Biochemist: The target is an NAD(P)(+)--arginine ADP-ribosyltransferase from Rotaria socialis, possibly just one domain of it: MEFFMRRDELKQRAYTGIAYRGITLSINELDIYKRAVRNESKGVLNFKSFSSASRDPMIALRFATKYPPKENEKIVLFIFEIYAATPTVFSIENISYFPHEREVLILPGSLFIIDSVEENLSMNITTVHLTHWEVPVPFLTKIHQTFRCGKRRFLS

The starting design is an 89-residue minibinder: SEMKKIMLAILIQILSAVDPESELAFLDWENLGGGKLSAIIKDAYEEVVKTLEIEYDENSPKSPEEIMVDGLLDNKDEIIEAYKEKLAQ

Co-folded model of the target and the binder:
């Protein structure tokens, strides 16, 4: 019952477009992303928890730069490209407590292909370009239920 | 193909279950020892398909893809344990 009601409310908010997330990564973590783009098979990211992103790159960067990075850390901007509306990525701007953040919510179990890692030396920002990996809804539902992605009753 | 994408998505979820502490799971089939790890996952997938003896049943309400997906999901713990054993070597 709760799963069905939550799904209905969210599906009309399915998002297509570009979303941004600012984060700091250690040099070792960033190297994992860099290695993912050097081979014939692209690396794939699986988000294990809810991820908050923004339609506004400056808002995303503001969160990443809230605190100065440590010596072994880099400021990283994730750029998510979402080509198809799926029940895994939603614009929640009009229902968020902070609508000015233009929030896009990425559900656990969402997969993204890592397309490139680019360093902007003048701004000291590394950008990671990702493309959403679409999985048909019937199979996505089975995957989510089996692995308890998010492990939240109010999520489904 | 669509089926290949679905199967790979399931295998990625299985691999991600091994390290539940990471906020992001990152898989690099080639550079994270992926050749060996990919072979382990591929062998586990093929063994599940073989063990299930999947046959087309015209009267079944499930598609062949659904049967394969269900088989993988029903046996995820065995695949996870095999993967962990290989990582410990």
């Amino acid at each position: 019952m709760e799963f069905f009601m939550r799904r209905d409310e969210l599906k009309q908010r399915a998002y297509t477009g570009i979303a941004y997330r600012g984060i700091t990564l250690s040099i070792n973590e960033l190297d994992i992303y860099k290695r993912a783009v050097r081979n014939e098979s692209k690396g794939v990211l699986n988000f294990k928890s809810f991820s908050s992103a923004s339609r506004d790159p400056m808002i995303a960067l503001r969160f990443a730069t809230k605190y100065p990075p440590k010596e072994n850390e880099k400021i990283v901007l994730f750029i998510f490209e979402i080509y198809a509306a799926t029940p895994t990525v939603f614009s929640i701007e009009n229902i968020s407590y902070f609508p000015h953040e233009r929030e896009v919510l990425i559900l656990p179990g969402s997969l993204f292909i890592i397309d490139s890692v680019e360093e902007n030396l003048s701004m000291n920002i590394t950008t990671v370009h990702l493309t959403h990996w679409e999985v048909p809804v019937p199979f996505l539902t089975k995957i989510h239920q089996t692995f308890r992605c998010g492990k939240r009753r109010f999520l489904s | 193909s669509e089926m290949k994408k679905i199967m790979l998505a399931i295998l990625i979820q299985i691999l991600s279950a091994v390290d539940p502490e990471s906020e992001l799971a990152f898989l690099d089939w080639e550079n994270l020892g992926g050749g060996k790890l990919s072979a382990i996952i591929k062998d586990a997938y093929e063994e599940v398909v073989k063990t299930l003896e999947i046959e087309y049943d015209e009267n079944s309400p499930k598609s062949p893809e659904e049967i394969m997906v269900d088989g993988l999901l029903d046996n995820k713990d065995e695949i996870i344990e095999a993967y962990k054993e290989k990582l410990a070597q």

What does the site look like?

Structural biologist: It spans strands, loops and helices of the target, mixing hydrophobic side chains with polar and basic ones. The starting binder has no reliable pose against it. All the structures and binding effects we discuss are computed predictions, not experimental measurements.

Biochemist: Take Lys5→Asn + Ile12→Lys in the binder's first helix, with Leu27→His in its first strand. None has known contacts. If Lys5→Asn + Ile12→Lys + Leu27→His went in, would the predicted complex be more or less stable?

Structural biologist: Less stable. The variant also lacks a dependable pose, so contacts cannot explain the drop. The starting design remains the parent sequence, the best so far on which each variant is built.

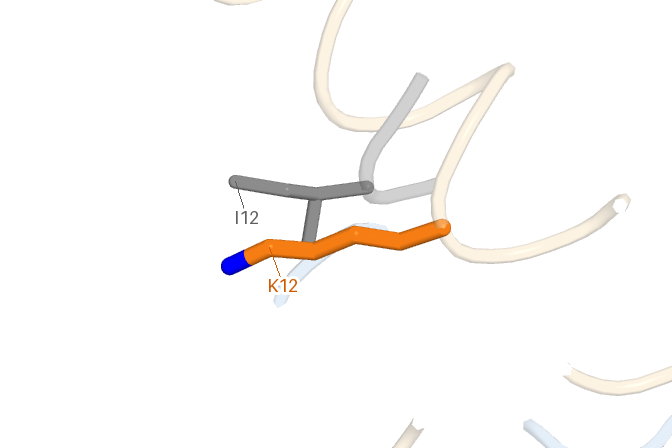
Ile12→Lys, with the old binder laid onto the new pose, the old side chain gray and the new one orange; target residues, blue in these close-ups, are too distant to appear. In every panel, a dashed line is a polar contact in that particular model; the text goes by what most predictions agree on, which may be fewer bonds.

Biochemist: Would Lys5→Tyr alone, at that same unplaced helix position, make the binder better?

Structural biologist: Probably not; it looks worse in the prediction. The pose stays uncertain, so I cannot say what the aromatic ring meets.

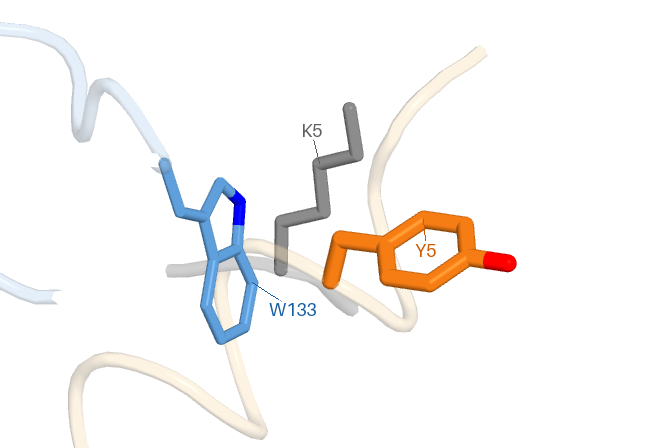
Lys5→Tyr, shown with target Trp133.

Biochemist: Binder Leu27 has no established partner either. Should the Leu27→Phe variant bind worse than the parent sequence?

Structural biologist: No, it is predicted to bind about the same. Phe27 makes a backbone-to-backbone hydrogen bond with target Lys42, but that bond does not involve the ring and brings no clear gain. The mutation is not kept.

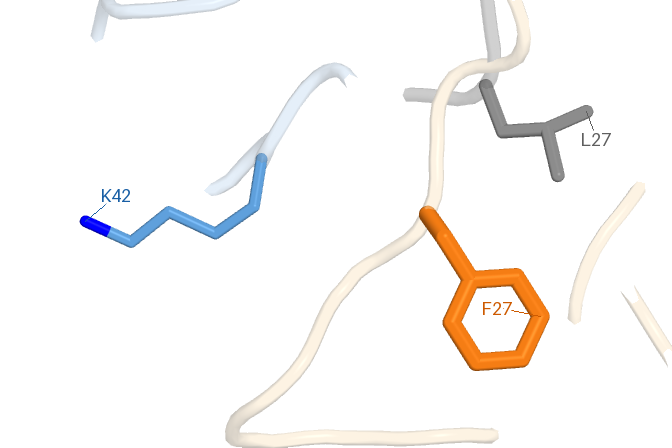
Leu27→Phe beside target Lys42, with the old binder laid onto the new pose.

Biochemist: Glu65, in the binder's second helix, also has no assignable contacts. Is it true that Glu65→Leu would leave binding unaffected?

Structural biologist: No, predicted binding drops. Swapping a charge for a hydrophobic group yields no convincing pose, and the cause is unclear.

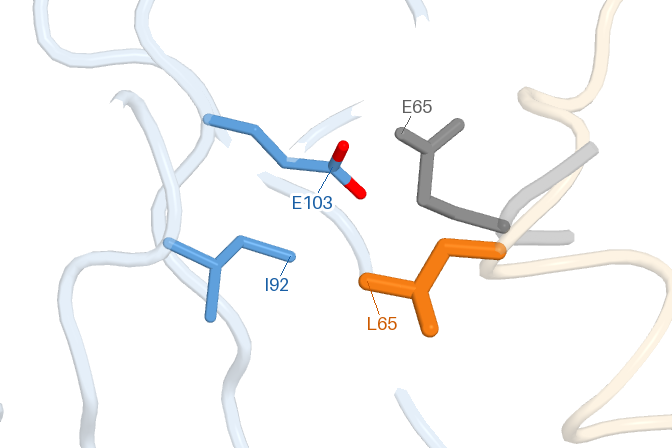
Glu65→Leu with target Ile92 and Glu103, the old binder laid onto the new pose.

Biochemist: Back in the first helix, Gln13 has no known partner. Tell me whether the Gln13→Glu variant gains or loses affinity.

Structural biologist: It gains a great deal of predicted affinity and becomes the parent sequence. The binder now has a defined pose, with Glu13 against target Phe147. Glutamate is nearly the shape of glutamine, so the added negative charge may suit a site with several basic residues. However, Glu13 shows no salt bridge, and its one contact does not explain so large a gain.

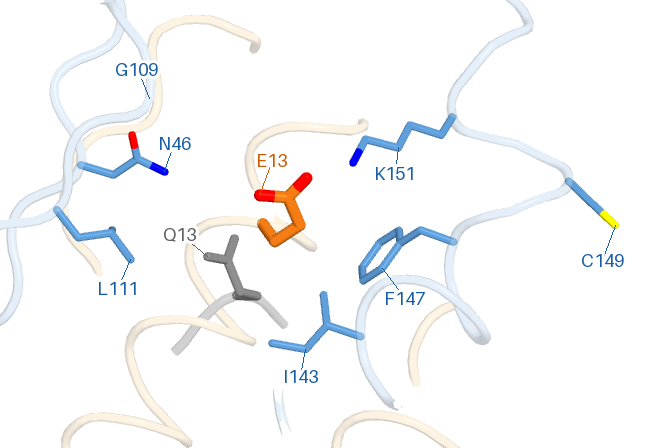
Gln13→Glu among target residues including Leu111, Ile143, Phe147 and Lys151.

Biochemist: In that pose, binder loop residue Ser22 just grazes target Asn46 and Lys48. Its neighbour Glu23 lies along target Asn46, Phe47 and Lys48, pairing backbones with Asn46 and hydrogen-bonding to the Lys48 backbone. Binder Phe26, on the strand, rests on target Arg35 and Ala36. With Ser22→Ala + Glu23→Tyr + Phe26→Ser, would the binder hold on more firmly?

Structural biologist: No, far less firmly in the model, and the pose is no longer trustworthy. Tyrosine may disturb the loop's hydrogen bonds, and serine cannot cover the surface that phenylalanine does, but the effects cannot be separated.

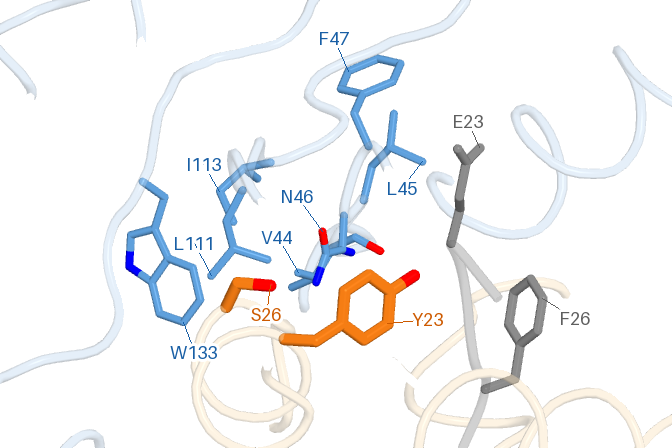
Glu23→Tyr and Phe26→Ser laid onto the earlier pose, with target residues including Val44, Leu45, Asn46 and Phe47.

Biochemist: Ala9, in the binder's first helix, touches target Trp133. Would Ala9→Pro make the complex more or less stable?

Structural biologist: Much less stable, by prediction, with no secure placement. Proline lacks the amide hydrogen that a helix needs, so it probably distorts the stretch facing the tryptophan.

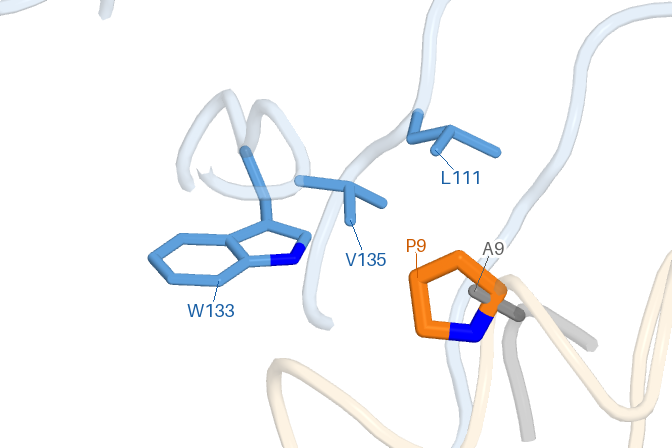
Ala9→Pro with target Leu111, Trp133 and Val135.

Biochemist: Binder Lys5 now lies against target Val44, Ile113 and Trp133, Glu13 against Phe147, and Glu23 along Asn46 to Lys48. Would Lys5→Tyr + Glu13→Asp + Glu23→Arg improve the binder?

Structural biologist: Probably not; the prediction is far worse and gives no clear pose. Aspartate has a shorter reach, arginine puts a positive charge near target Lys48, and tyrosine at position 5 was already unfavorable in the starting design. Any of them could contribute.

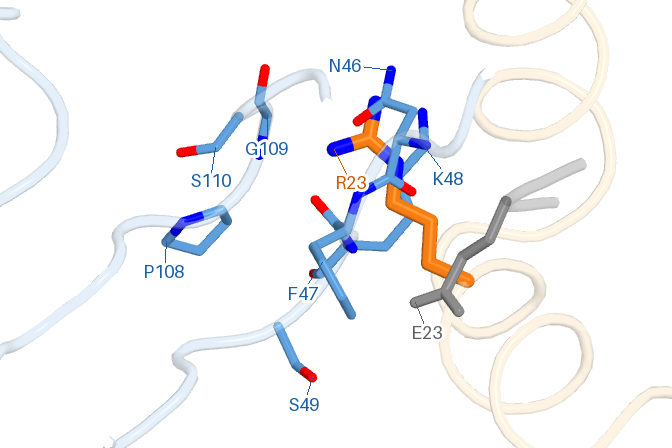
Glu23→Arg laid onto the earlier pose, near target residues including Asn46, Phe47, Lys48 and Ser49.

Biochemist: Binder Lys5 and Glu13 still have those partners, and Ile10 in the same helix contacts target Ile143. Should Lys5→Met + Ile10→Val + Glu13→Phe bind worse than the parent sequence?

Structural biologist: No, it is expected to bind better, and all three mutations enter the parent sequence. Met5 keeps target Val44, Ile113 and Trp133, and Val10 keeps Ile143. Phe13 reaches target Leu111 and Ile143 as well as Phe147. Elsewhere, binder Lys4 loses its contact with target Ser41, and binder Lys62 comes near the like charge of target Lys142.

Methionine and phenylalanine plausibly suit these hydrophobic surroundings better than charged residues, though no single mutation can take the credit. Evidently position 13 does not require a negative charge in this combination.

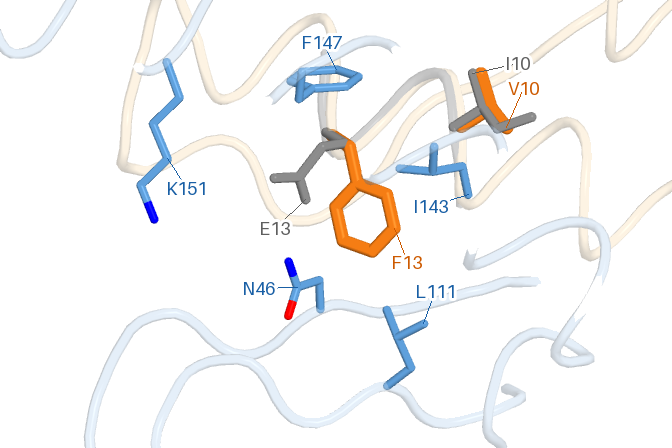
Glu13→Phe and Ile10→Val with target Asn46, Leu111, Ile143, Phe147 and Lys151.

Biochemist: Binder Glu46, in a loop, rests on target Arg35 and forms salt bridges with both Arg35 and Arg38. Would Glu46→Arg leave binding unaffected?

Structural biologist: No, computed binding falls sharply, and the pose becomes unreliable. The likely reason is charge reversal: attraction to the two target arginines turns into repulsion.

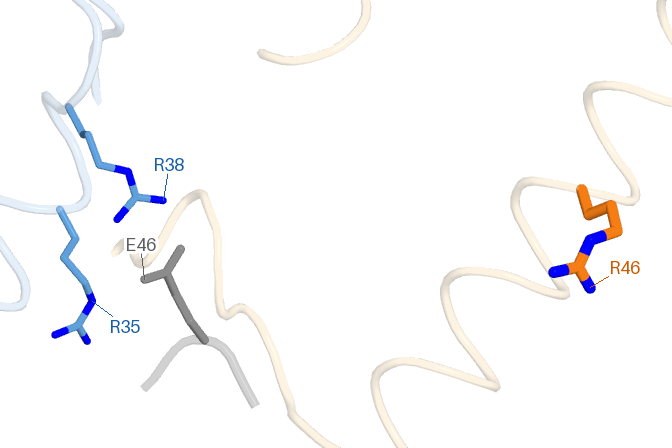
Glu46→Arg laid onto the earlier pose, with target Arg35 and Arg38.

Biochemist: Binder Met5 sits on target Val44, Ile113 and Trp133. Ser16, further along the helix, hydrogen-bonds to target Lys48, and Glu23 retains its loop contacts. Does Met5→Pro + Ser16→Gly + Glu23→Ile gain or lose affinity?

Structural biologist: It loses much of its predicted affinity, along with any dependable pose. Proline and glycine both tend to weaken helices, and neither glycine nor isoleucine has a side chain that can hydrogen-bond. This variant cannot tell us which loss matters most.

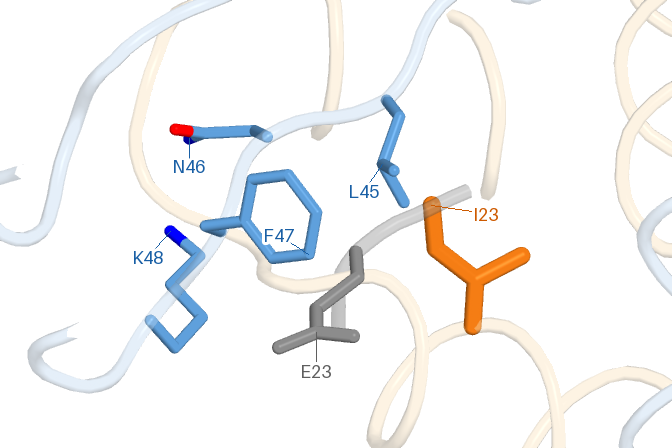
Glu23→Ile laid onto the earlier pose, with target Leu45, Asn46, Phe47 and Lys48.

Biochemist: In the binder's first helix, Met3 touches target Phe139 and Leu8 touches Val44. In its second, Leu73 nestles against target Lys142, Ile143 and Thr146. Would Met3→Gln + Leu8→Met + Leu73→Phe give a firmer hold?

Structural biologist: No, the modelled hold is far weaker, and the placement is uncertain. Glutamine brings polarity to an aromatic contact, methionine changes the shape presented to Val44, and phenylalanine may crowd the target helix. None of these is isolated here.

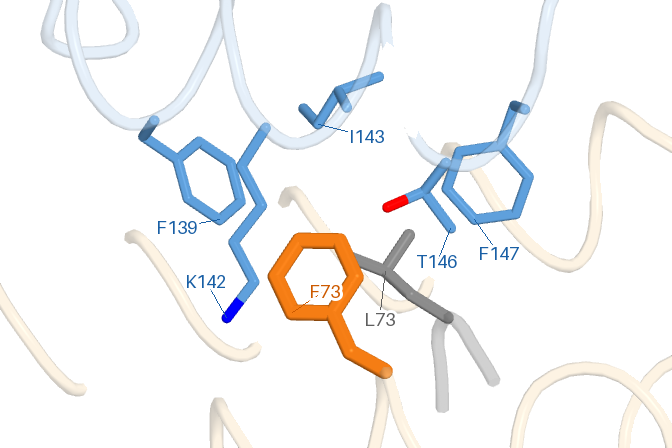
Leu73→Phe with target Phe139, Lys142, Ile143, Thr146 and Phe147.

Biochemist: Consider Glu23→Ile by itself, replacing the binder residue that lies on target Phe47 and bonds to the backbones of Asn46 and Lys48. Is the complex more or less stable?

Structural biologist: Far less stable in the prediction, with no credible pose. Isoleucine cannot reproduce the side-chain hydrogen bond to the Lys48 backbone, and its branching may also upset the backbone pairing with Asn46. This mutation alone is enough for a large loss, though that does not clear its earlier companions at positions 5 and 16.

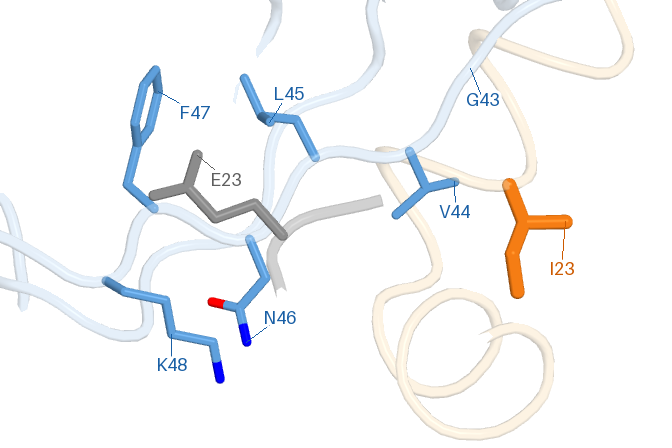
Glu23→Ile laid onto the earlier pose, beside target Gly43 through Lys48.

Biochemist: Binder Met5 still meets target Val44, Ile113 and Trp133, Glu23 follows Asn46 to Lys48, and Phe26 covers Arg35 and Ala36. Would Met5→Leu + Glu23→Pro + Phe26→Thr make the binder better?

Structural biologist: Probably not; it is predicted to be much worse, without a settled pose. Proline removes both the carboxylate and the backbone amide hydrogen, while threonine offers less surface than phenylalanine. Losing Glu23 could be sufficient, so this says little about leucine at position 5.

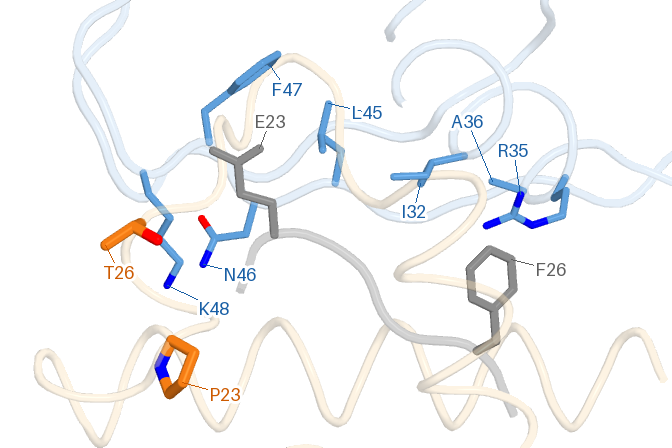
Glu23→Pro and Phe26→Thr laid onto the earlier pose, with target residues including Arg35, Ala36, Asn46 and Lys48.

Biochemist: Binder Leu24, in the same loop, tucks against target Ile32 and Leu45. Should Leu24→Phe bind worse than the parent sequence?

Structural biologist: Yes, far worse by prediction, and the pose is again doubtful. Both residues are hydrophobic, so shape is the likelier problem. The larger, flat ring may not fit there and could displace the neighbouring Glu23.

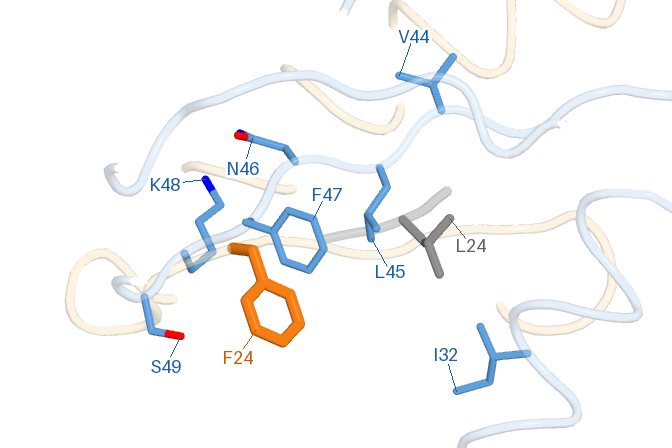
Leu24→Phe laid onto the earlier pose, with target residues including Ile32, Leu45 and Phe47.

Biochemist: Which design comes out best overall?

Structural biologist: The one carrying Lys5→Met + Ile10→Val + Gln13→Phe, reached by way of Glu13. It has a confidently modelled interface and is predicted to bind far better than the start: SEMKMIMLAVLIFILSAVDPESELAFLDWENLGGGKLSAIIKDAYEEVVKTLEIEYDENSPKSPEEIMVDGLLDNKDEIIEAYKEKLAQ

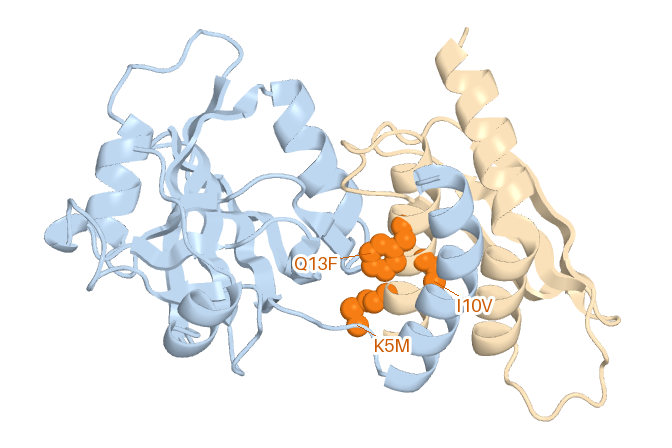
The final complex, with the target pale blue, the binder pale orange and side chains that differ from the start as orange spheres.

Biochemist: So what does this target want from a binder?

Structural biologist: The predictions favor an unbroken first helix with a hydrophobic face. Binder Met5, Leu8 and Ile12 cover target Val44; Met5, Ile6 and Ala9 meet Trp133; and Val10, Phe13 and Ile14 cover the Ile143 and Phe147 patch. Binder Met3 and Val69 rest on target Phe139, and Leu73 on Lys142, Ile143 and Thr146.

Around that core, they favor binder Glu23 for hydrogen bonding to the target backbone, Leu24 against target Ile32 and Leu45, and an acidic residue at binder position 46 facing target Arg35 and Arg38. Binder Ser16 and Phe26 add contacts, though neither is changed alone. Binder Glu66 and Asp70 form salt bridges with target Lys142, but are never varied.

The predictions argue against proline in the first helix, replacing Glu23, an aromatic ring at binder position 24, and a positive charge facing the target's arginine pair.